# A nanobody against a polymerase beta nucleotidyltransferase domain

The target is a polymerase beta nucleotidyltransferase domain-containing protein, and the sequence here may be just one domain of it. The binding site is mostly helical, with aromatic and positively charged side chains close together.

Target sequence: MINENEKQIIITWAKKFNVRELFVFGSSLEKGSDANDIDLAVRGISPGDFFDFQGKLLRFLSKPVDVINLANKSGFTEAIEKNGVKIYEHTA

Starting nanobody (VHH): EVQLVESGGGLVQAGGSLRLSCAASGSTISKGILGWYRQAPGKQRVVVASIFPDDDTFYSNSVKGRFTISRDNAKNTVYLQMNSLKPEDTAVYYCWLDTPDNELYWGQGTQVTVSS

In silico complex, binder last:
């Protein structure tokens, strides 16, 4: 899972890019594996900002990171929300 | 050209305090996100603290309660007050600036050495 330093980095950039919600999920989408990778899913970010957000994470994190952009609700995105841990939510 | 110049590092005994300064030129800091990284020899960079334009702050757990980030927009300078220093705080400290246009700058670093 992620440590507190990694969490603070992720939250910093989520705040900068006005991400609405951000979830951490591990190898739960890839059954039977524990990975040292950081798996994130985000909602409420434009496609252009999404690439910049990924860029900041790659510049600041020391582990491989995969980010999924949750565009619309679906069975797939609902599974991520069920299995993940929400670590950031922008309240308006 | 944007430049960040760190100062205030040095040798200090465990339990002591230092105040780091990072003066920016070529860009104003008031609308940017500023922060500090540190890197010890042979180690990865570790985020220490950051401050947003609205003065919201973030700290790593290892420094919470001991370090305080602040800024002075009139002097175009960001600070890191480091109290209750420990040997594990020994590192080169770098300030960084992320502009509203997503341009990231950082300085050359200042050495902090905490002896037991």
């Amino acid at each position: 899972m992620i440590n507190e330093n990694e969490k603070q980095i992720i939250i910093t950039w989520a705040k900068k890019f006005n991400v609405r919600e951000l979830f951490v999920f591990g190898s739960s989408l890839e059954k039977g594996s524990d990975a040292n990778d950081i798996d994130l899913a985000v909602r409420g970010i434009s496609p252009g900002d999404f690439f910049d957000f990924q860029g900041k994470l790659l510049r600041f994190l020391s582990k491989p990171v995969d980010v999924i952009n949750l565009a619309n609700k679906s069975g797939f995105t609902e599974a991520i929300e069920k299995n993940g841990v929400k670590i950031y939510e922008h309240t308006a | 050209e944007v430049q960040l110049v760190e100062s205030g590092g040095g040798l200090v005994q465990a339990g002591g305090s230092l105040r780091l300064s990072c003066a920016a030129s070529g860009s104003t800091i008031s609308k940017g996100i500023l922060g500090w990284y540190r890197q010890a020899p042979g180690k990865q960079r570790v985020v220490v603290a950051s401050i947003f334009p609205d003065d919201d702050t973030f700290y790593s757990n290892s420094v919470k309660g001991r370090f305080t980030i602040s800024r002075d927009n009139a002097k175009n300078t960001v600070y890191l007050q480091m109290n209750s220093l420990k040997p594990e705080d020994t590192a080169v400290y770098y300030c960084w600036l992320d502009t509203p246009d997503n341009e990231l700058y950082w300085g050359q670093g200042t050495q902090v050495t905490v002896s037991s």

Residues are numbered sequentially along each chain, not by an antibody scheme. All structures and binding effects are computed, and only experiments could confirm them. Each trial applies swaps to the parent, the best design so far, which stays unchanged unless the variant beats it.

## The loops around target Lys15 and Lys16

Trial 1 swaps isoleucine 33 to valine, phenylalanine 52 to tryptophan and threonine 99 to serine, and computed binding goes down sharply. In the parent, Ile33 (CDR1) and Phe52 (CDR2) lie against target Lys16, and the backbone of Thr99 (CDR3) hydrogen-bonds to it. The variant has no reliable pose, so its contacts are unknown, but changing size at all these neighbors may spoil the fit.

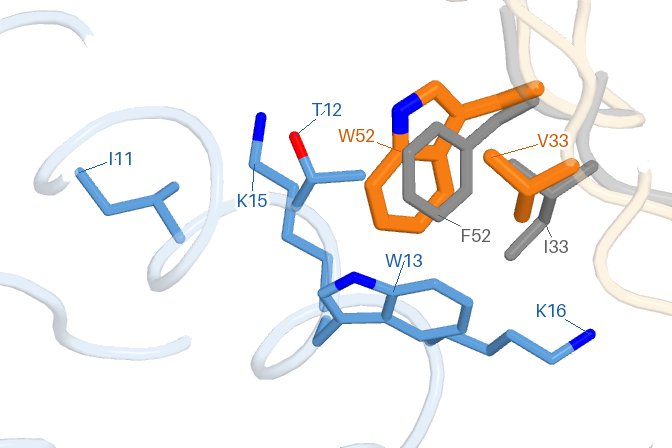
Phenylalanine 52 to tryptophan and isoleucine 33 to valine near target Trp13, Lys15 and Lys16, with old side chains gray, new ones orange and target residues blue. The close-ups each come from a single predicted structure, whose polar contacts are dashed; some don't hold up in repeat predictions, and the text doesn't count them.

In trial 2, aspartate 56 to glutamate, phenylalanine 58 to tyrosine and asparagine 102 to alanine send computed binding far down. No dependable pose remains. The CDR2 swaps, beside target Lys15, are conservative. Alanine is the likelier culprit, since it cannot replace the side-chain hydrogen bonds from Asn102 (CDR3) to target Lys16 and Asp52.

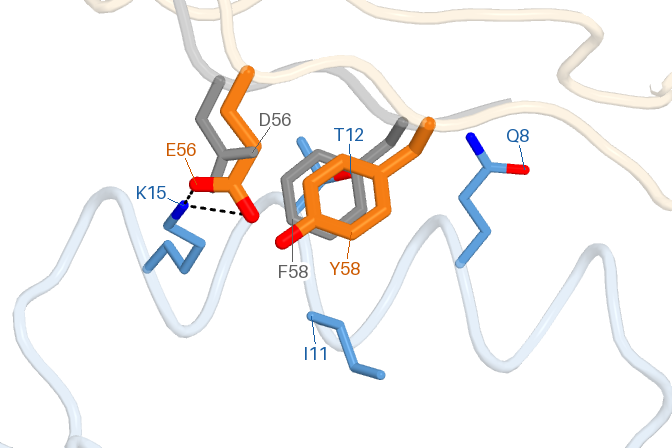
Phenylalanine 58 to tyrosine and aspartate 56 to glutamate near target Ile11, Thr12 and Lys15.

Trial 3 makes isoleucine 33 to leucine and threonine 99 to aspartate. Computed binding goes up, and this becomes the parent. Leu33 keeps the contact with target Lys16 and also reaches Trp13, while binder Phe58 picks up target Thr12. Asp99 only grazes Lys16, though its charge may suit this basic patch. Either swap could account for the gain.

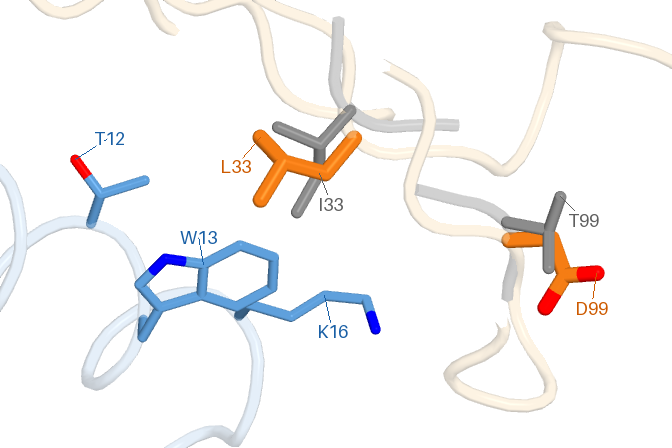
Isoleucine 33 to leucine and threonine 99 to aspartate near target Thr12, Trp13 and Lys16.

With phenylalanine 52 to aspartate and aspartate 55 to glycine in trial 4, computed binding goes down steeply. The swaps remove a ring resting on target Thr12, Lys15 and Lys16 and change a CDR2 residue with no steady contact. Lost packing and a looser loop may together leave the pose uncertain.

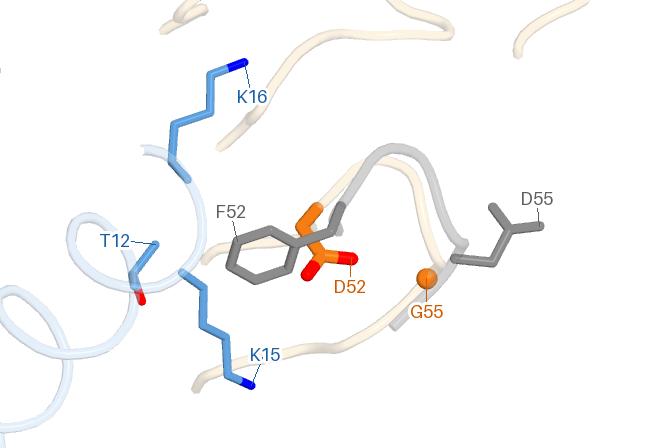
Phenylalanine 52 to aspartate and aspartate 55 to glycine near target Thr12, Lys15 and Lys16.

## The face over target Trp13 and Lys56

Trial 5 swaps leucine 33 to glutamate, phenylalanine 52 to tyrosine and glutamate 103 to tyrosine, and computed binding goes down a long way. The complex cannot be placed reliably. Glu33 puts a charge where leucine covers target Trp13, which is plausibly costly. Glu103 (CDR3) only brushes target Lys56 in the parent.

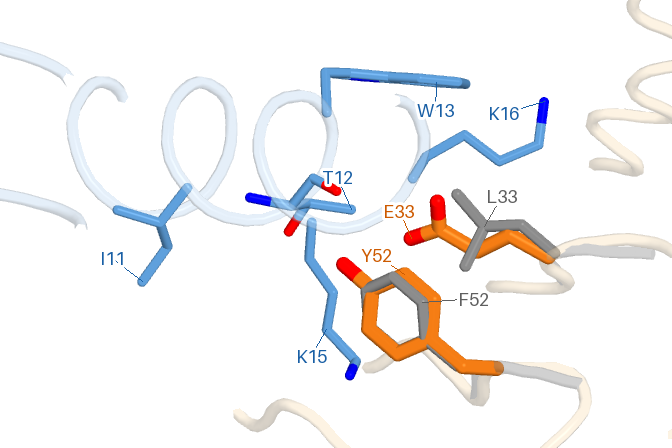
Phenylalanine 52 to tyrosine and leucine 33 to glutamate, laid onto the parent's pose, near target Trp13, Lys15 and Lys16.

Computed binding goes down heavily in trial 6, with phenylalanine 52 to tyrosine, aspartate 98 to glutamate and leucine 104 to methionine. In the parent's CDR3, Asp98 salt-bridges target Lys16 and Lys56, and Leu104 sits against target Arg59 and Phe60. These mild swaps leave no settled pose, suggesting that shape matters as well as chemical class.

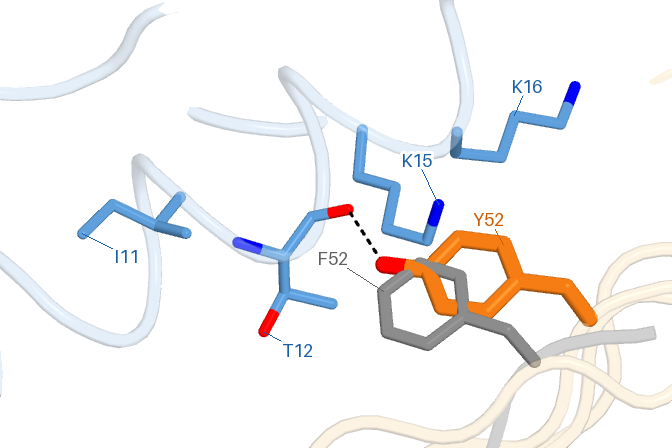
Phenylalanine 52 to tyrosine near target Thr12, Lys15 and Lys16.

Trial 7 brings phenylalanine 58 to histidine, asparagine 102 to isoleucine and glutamate 103 to glutamine. Computed binding goes far down, with no trustworthy pose. Isoleucine lacks the amide that Asn102 offers target Lys16 and Asp52, and histidine is more polar than the ring covering target Ile11 and Thr12. Either could hurt.

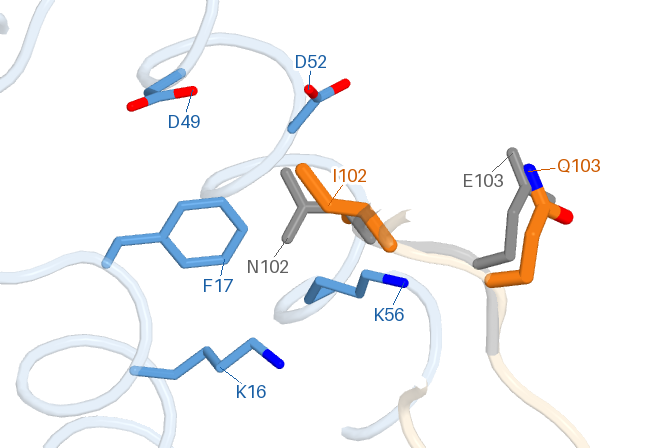
Asparagine 102 to isoleucine and glutamate 103 to glutamine near target Lys16, Phe17, Asp52 and Lys56.

Glycine 32 to lysine, leucine 33 to phenylalanine and phenylalanine 52 to aspartate make up trial 8, where computed binding goes down sharply. The pose is unresolved. Phe33 may be too bulky beside target Trp13, and Lys32, at a CDR1 position with no steady contact, adds positive charge opposite a basic site.

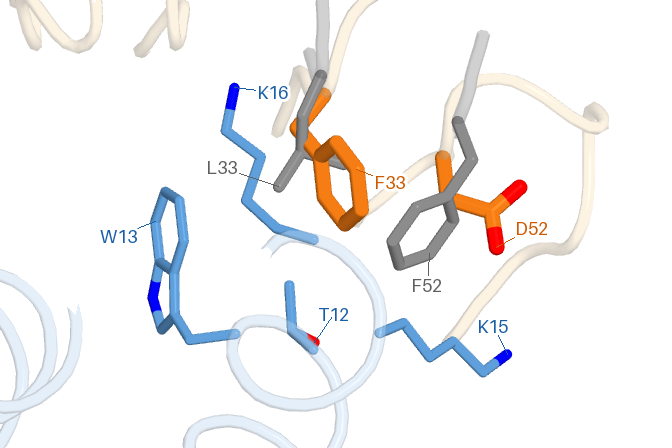
Leucine 33 to phenylalanine and phenylalanine 52 to aspartate near target Trp13, Lys15 and Lys16.

## Target Lys15 and Phe60

In trial 9, aspartate 56 to glutamate and leucine 104 to glutamine take computed binding steeply down. No clear pose emerges. Glutamine puts a polar group where leucine meets target Phe60, and the longer acid may shift the salt bridge to target Lys15.

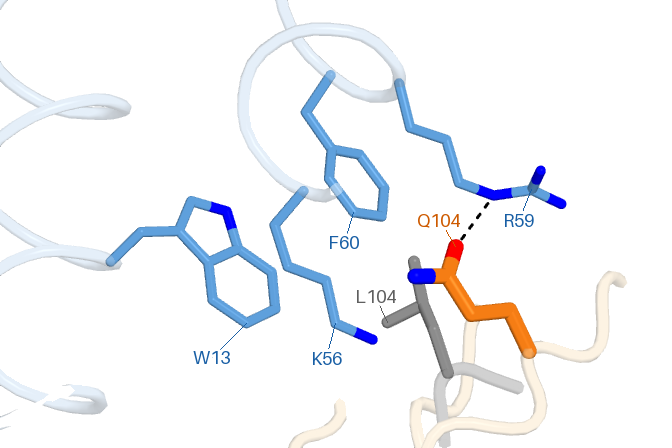
Leucine 104 to glutamine near target Trp13, Lys56, Arg59 and Phe60.

Trial 10 swaps leucine 33 to alanine, aspartate 56 to tyrosine and leucine 104 to phenylalanine. Computed binding goes down by a wide margin, and the pose is uncertain. Alanine probably cannot reach target Trp13, tyrosine cannot salt-bridge target Lys15, and phenylalanine may crowd target Phe60.

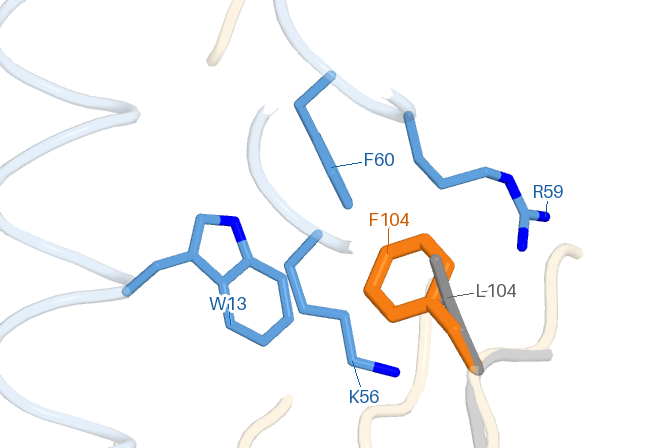
Leucine 104 to phenylalanine, laid onto the parent's pose, near target Lys56, Arg59 and Phe60.

For glycine 32 to serine, phenylalanine 52 to aspartate and tyrosine 59 to alanine in trial 11, computed binding goes up, giving a new parent. Binder Asp52 trades the ring's packing for a salt bridge to target Lys15. Neither Ser32 nor Ala59 makes steady contact, and Tyr59's backbone hydrogen bond to target Gln8 is gone.

The interface also shifts. Framework Val47 loses its hydrogen bond to target Asn5 but gains Phe60, binder Phe58 moves from target Ile11 toward Gln8, and framework Arg45 nears the like-charged target Arg59. Since the same Asp52 features in trials 4 and 8, its value seems to depend on the accompanying swaps.

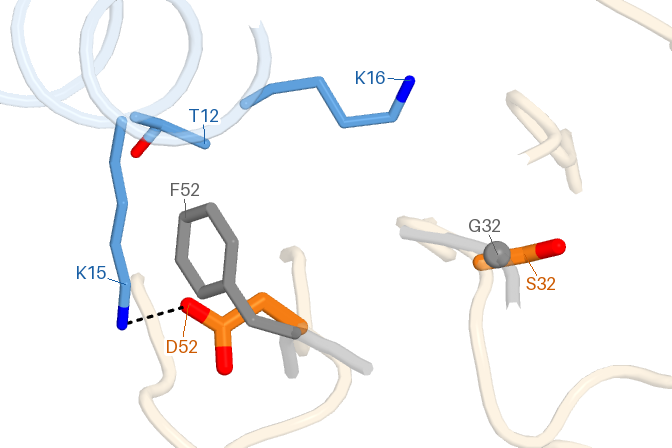
Phenylalanine 52 to aspartate and glycine 32 to serine near target Thr12, Lys15 and Lys16.

## CDR3 and the residues behind the contact surface

Trial 12 makes tryptophan 96 to isoleucine, aspartate 99 to glutamate and proline 100 to glutamine, and computed binding goes down drastically. No reliable pose is found. Trp96 lies against target Trp13 and Phe60, a span isoleucine is probably too small to cover. Losing Pro100 may also loosen CDR3, where the Asp99 backbone now hydrogen-bonds to target Lys16.

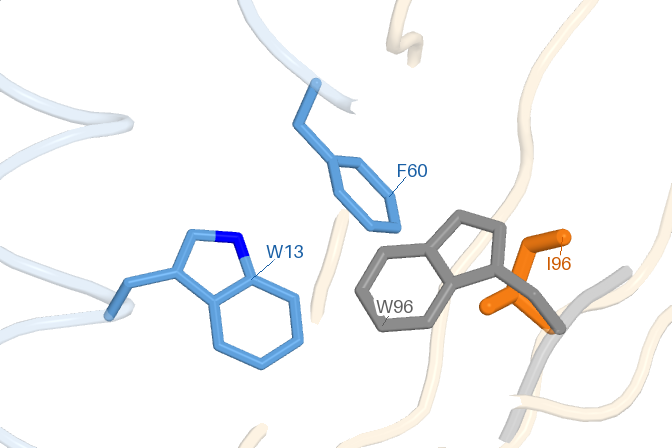
Tryptophan 96 to isoleucine, laid onto the parent's pose, near target Trp13 and Phe60.

With serine 50 to asparagine, proline 100 to histidine and asparagine 102 to glutamine, trial 13 sends computed binding far down. The pose is again in doubt. Ser50 (CDR2) and Pro100 hardly touch the target. Glutamine keeps Asn102's amide, but its extra length may misplace the hydrogen bond to target Lys16.

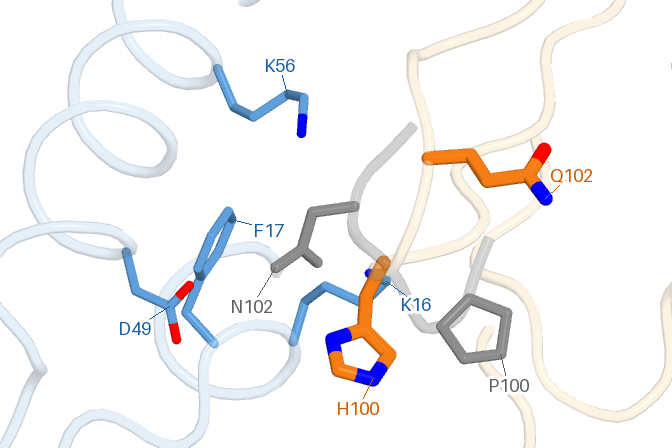
Asparagine 102 to glutamine and proline 100 to histidine, laid onto the parent's pose, near target Lys16, Phe17 and Lys56.

Trial 14 swaps isoleucine 29 to valine, leucine 34 to valine and aspartate 55 to glycine. Computed binding goes up, and all three carry forward. None of these CDR1 and CDR2 positions has steady target contact before or after, so contacts do not explain the gain. The design now holds both swaps from trial 4, another sign that context matters.

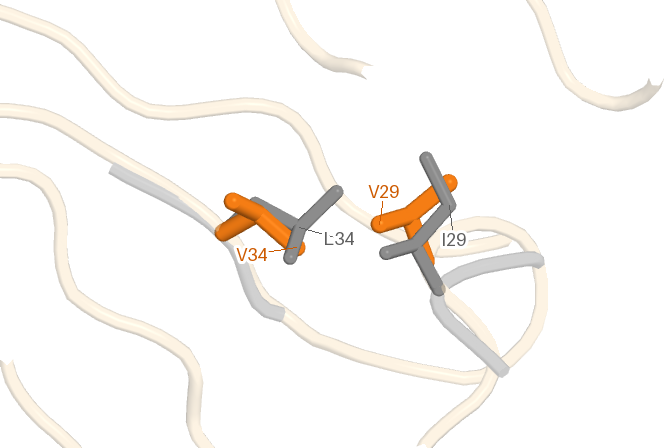
Isoleucine 29 to valine and leucine 34 to valine, with no target residue close enough to draw.

## The acidic residues facing the target's lysines

In trial 15, aspartate 52 to threonine, aspartate 99 to tyrosine and leucine 104 to threonine drive computed binding sharply down. The variant has no dependable pose. It gives up a salt bridge to target Lys15 and an acid near Lys16, and threonine probably covers target Lys56 and Phe60 less well than leucine.

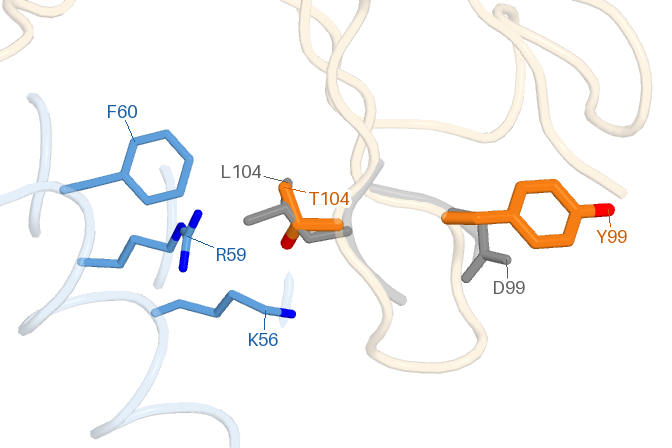
Leucine 104 to threonine and aspartate 99 to tyrosine, laid onto the parent's pose, near target Lys56, Arg59 and Phe60.

Computed binding goes steeply down in trial 16, with aspartate 54 to tyrosine, tryptophan 96 to leucine and proline 100 to glutamine. The pose is unresolved. Tyrosine cannot keep Asp54's salt bridge from CDR2 to target Lys15, and leucine may underfill the space by target Trp13 and Phe60.

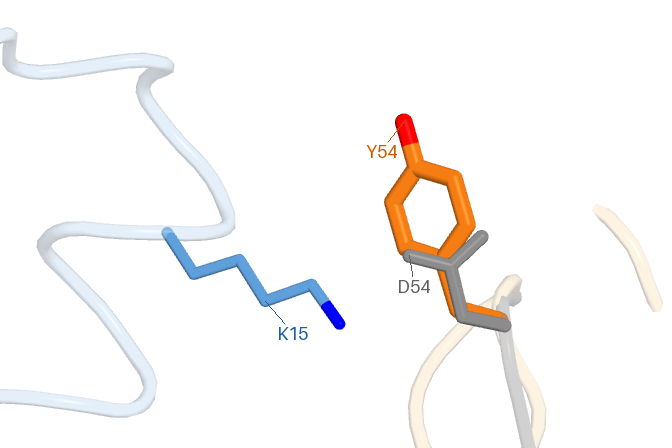
Aspartate 54 to tyrosine, laid onto the parent's pose, near target Lys15.

Trial 17 brings aspartate 56 to proline, phenylalanine 58 to isoleucine and aspartate 98 to glutamine, and computed binding goes down heavily. Without a clear pose, the likeliest cause is the loss of acids paired with target Lys15, Lys16 and Lys56. The ring on target Gln8 and Ile9 is also removed.

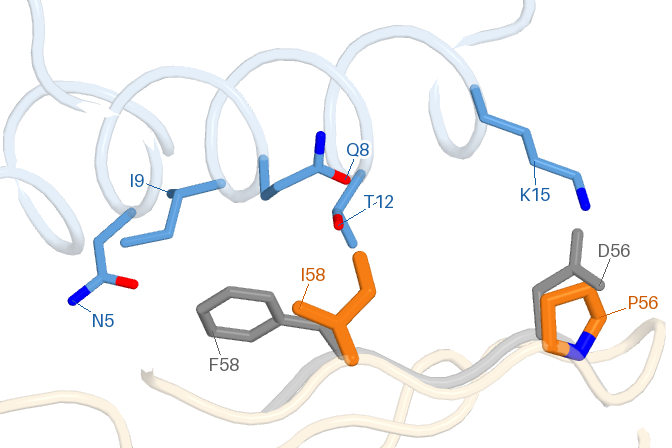
Phenylalanine 58 to isoleucine and aspartate 56 to proline, laid onto the parent's pose, near target Gln8, Ile9 and Lys15.

Aspartate 54 to tyrosine and aspartate 99 to tryptophan, in trial 18, take computed binding far down. No convincing pose forms. Bulky rings replace small acids beside target Lys15 and Lys16, so lost charge and crowding may both contribute.

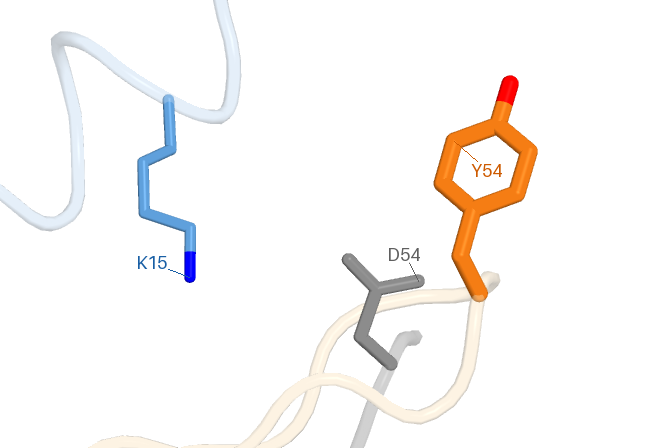
Aspartate 54 to tyrosine near target Lys15.

## What the target wants

The best design comes from trial 14 and carries the swaps from trials 3, 11 and 14. Its computed binding is far above the start's, and its predicted interface is confident.

Final nanobody: EVQLVESGGGLVQAGGSLRLSCAASGSTVSKSLVGWYRQAPGKQRVVVASIDPDGDTFASNSVKGRFTISRDNAKNTVYLQMNSLKPEDTAVYYCWLDDPDNELYWGQGTQVTVSS

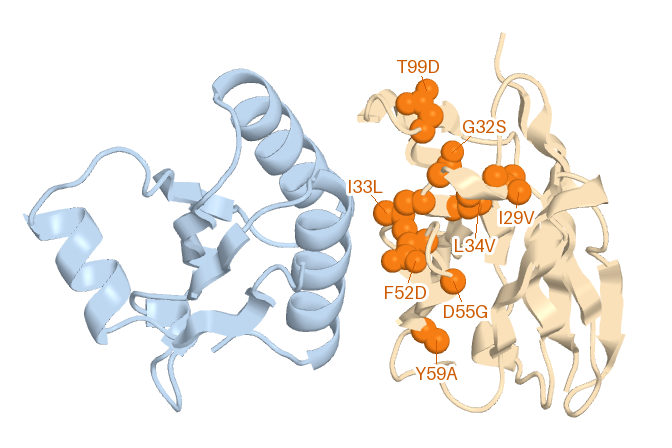
The final complex, with the target pale blue, the binder pale orange and side chains that differ from the start as orange spheres.

The predictions favor short acids facing the target's lysines: binder Asp52, Asp54 and Asp56 at Lys15, and Asp98 between Lys16 and Lys56. Binder Asn102 supplies a short amide for target Lys16, which also meets the Asp99 backbone.

Hydrophobic cover for target Trp13 and Phe60 comes from a large ring at binder Trp96 and medium aliphatic side chains at Leu33 and Leu104, helped by framework Val47 and Trp106. Binder Phe58 covers target Gln8 and Ile9.

The predictions argue against removing or lengthening those acids, shrinking Trp96, replacing Asn102, or making positions 33 and 104 polar or bulkier. Every trial combines swaps, so these are patterns and not isolated effects, and a swap that fares poorly in one combination can belong to the best design in another.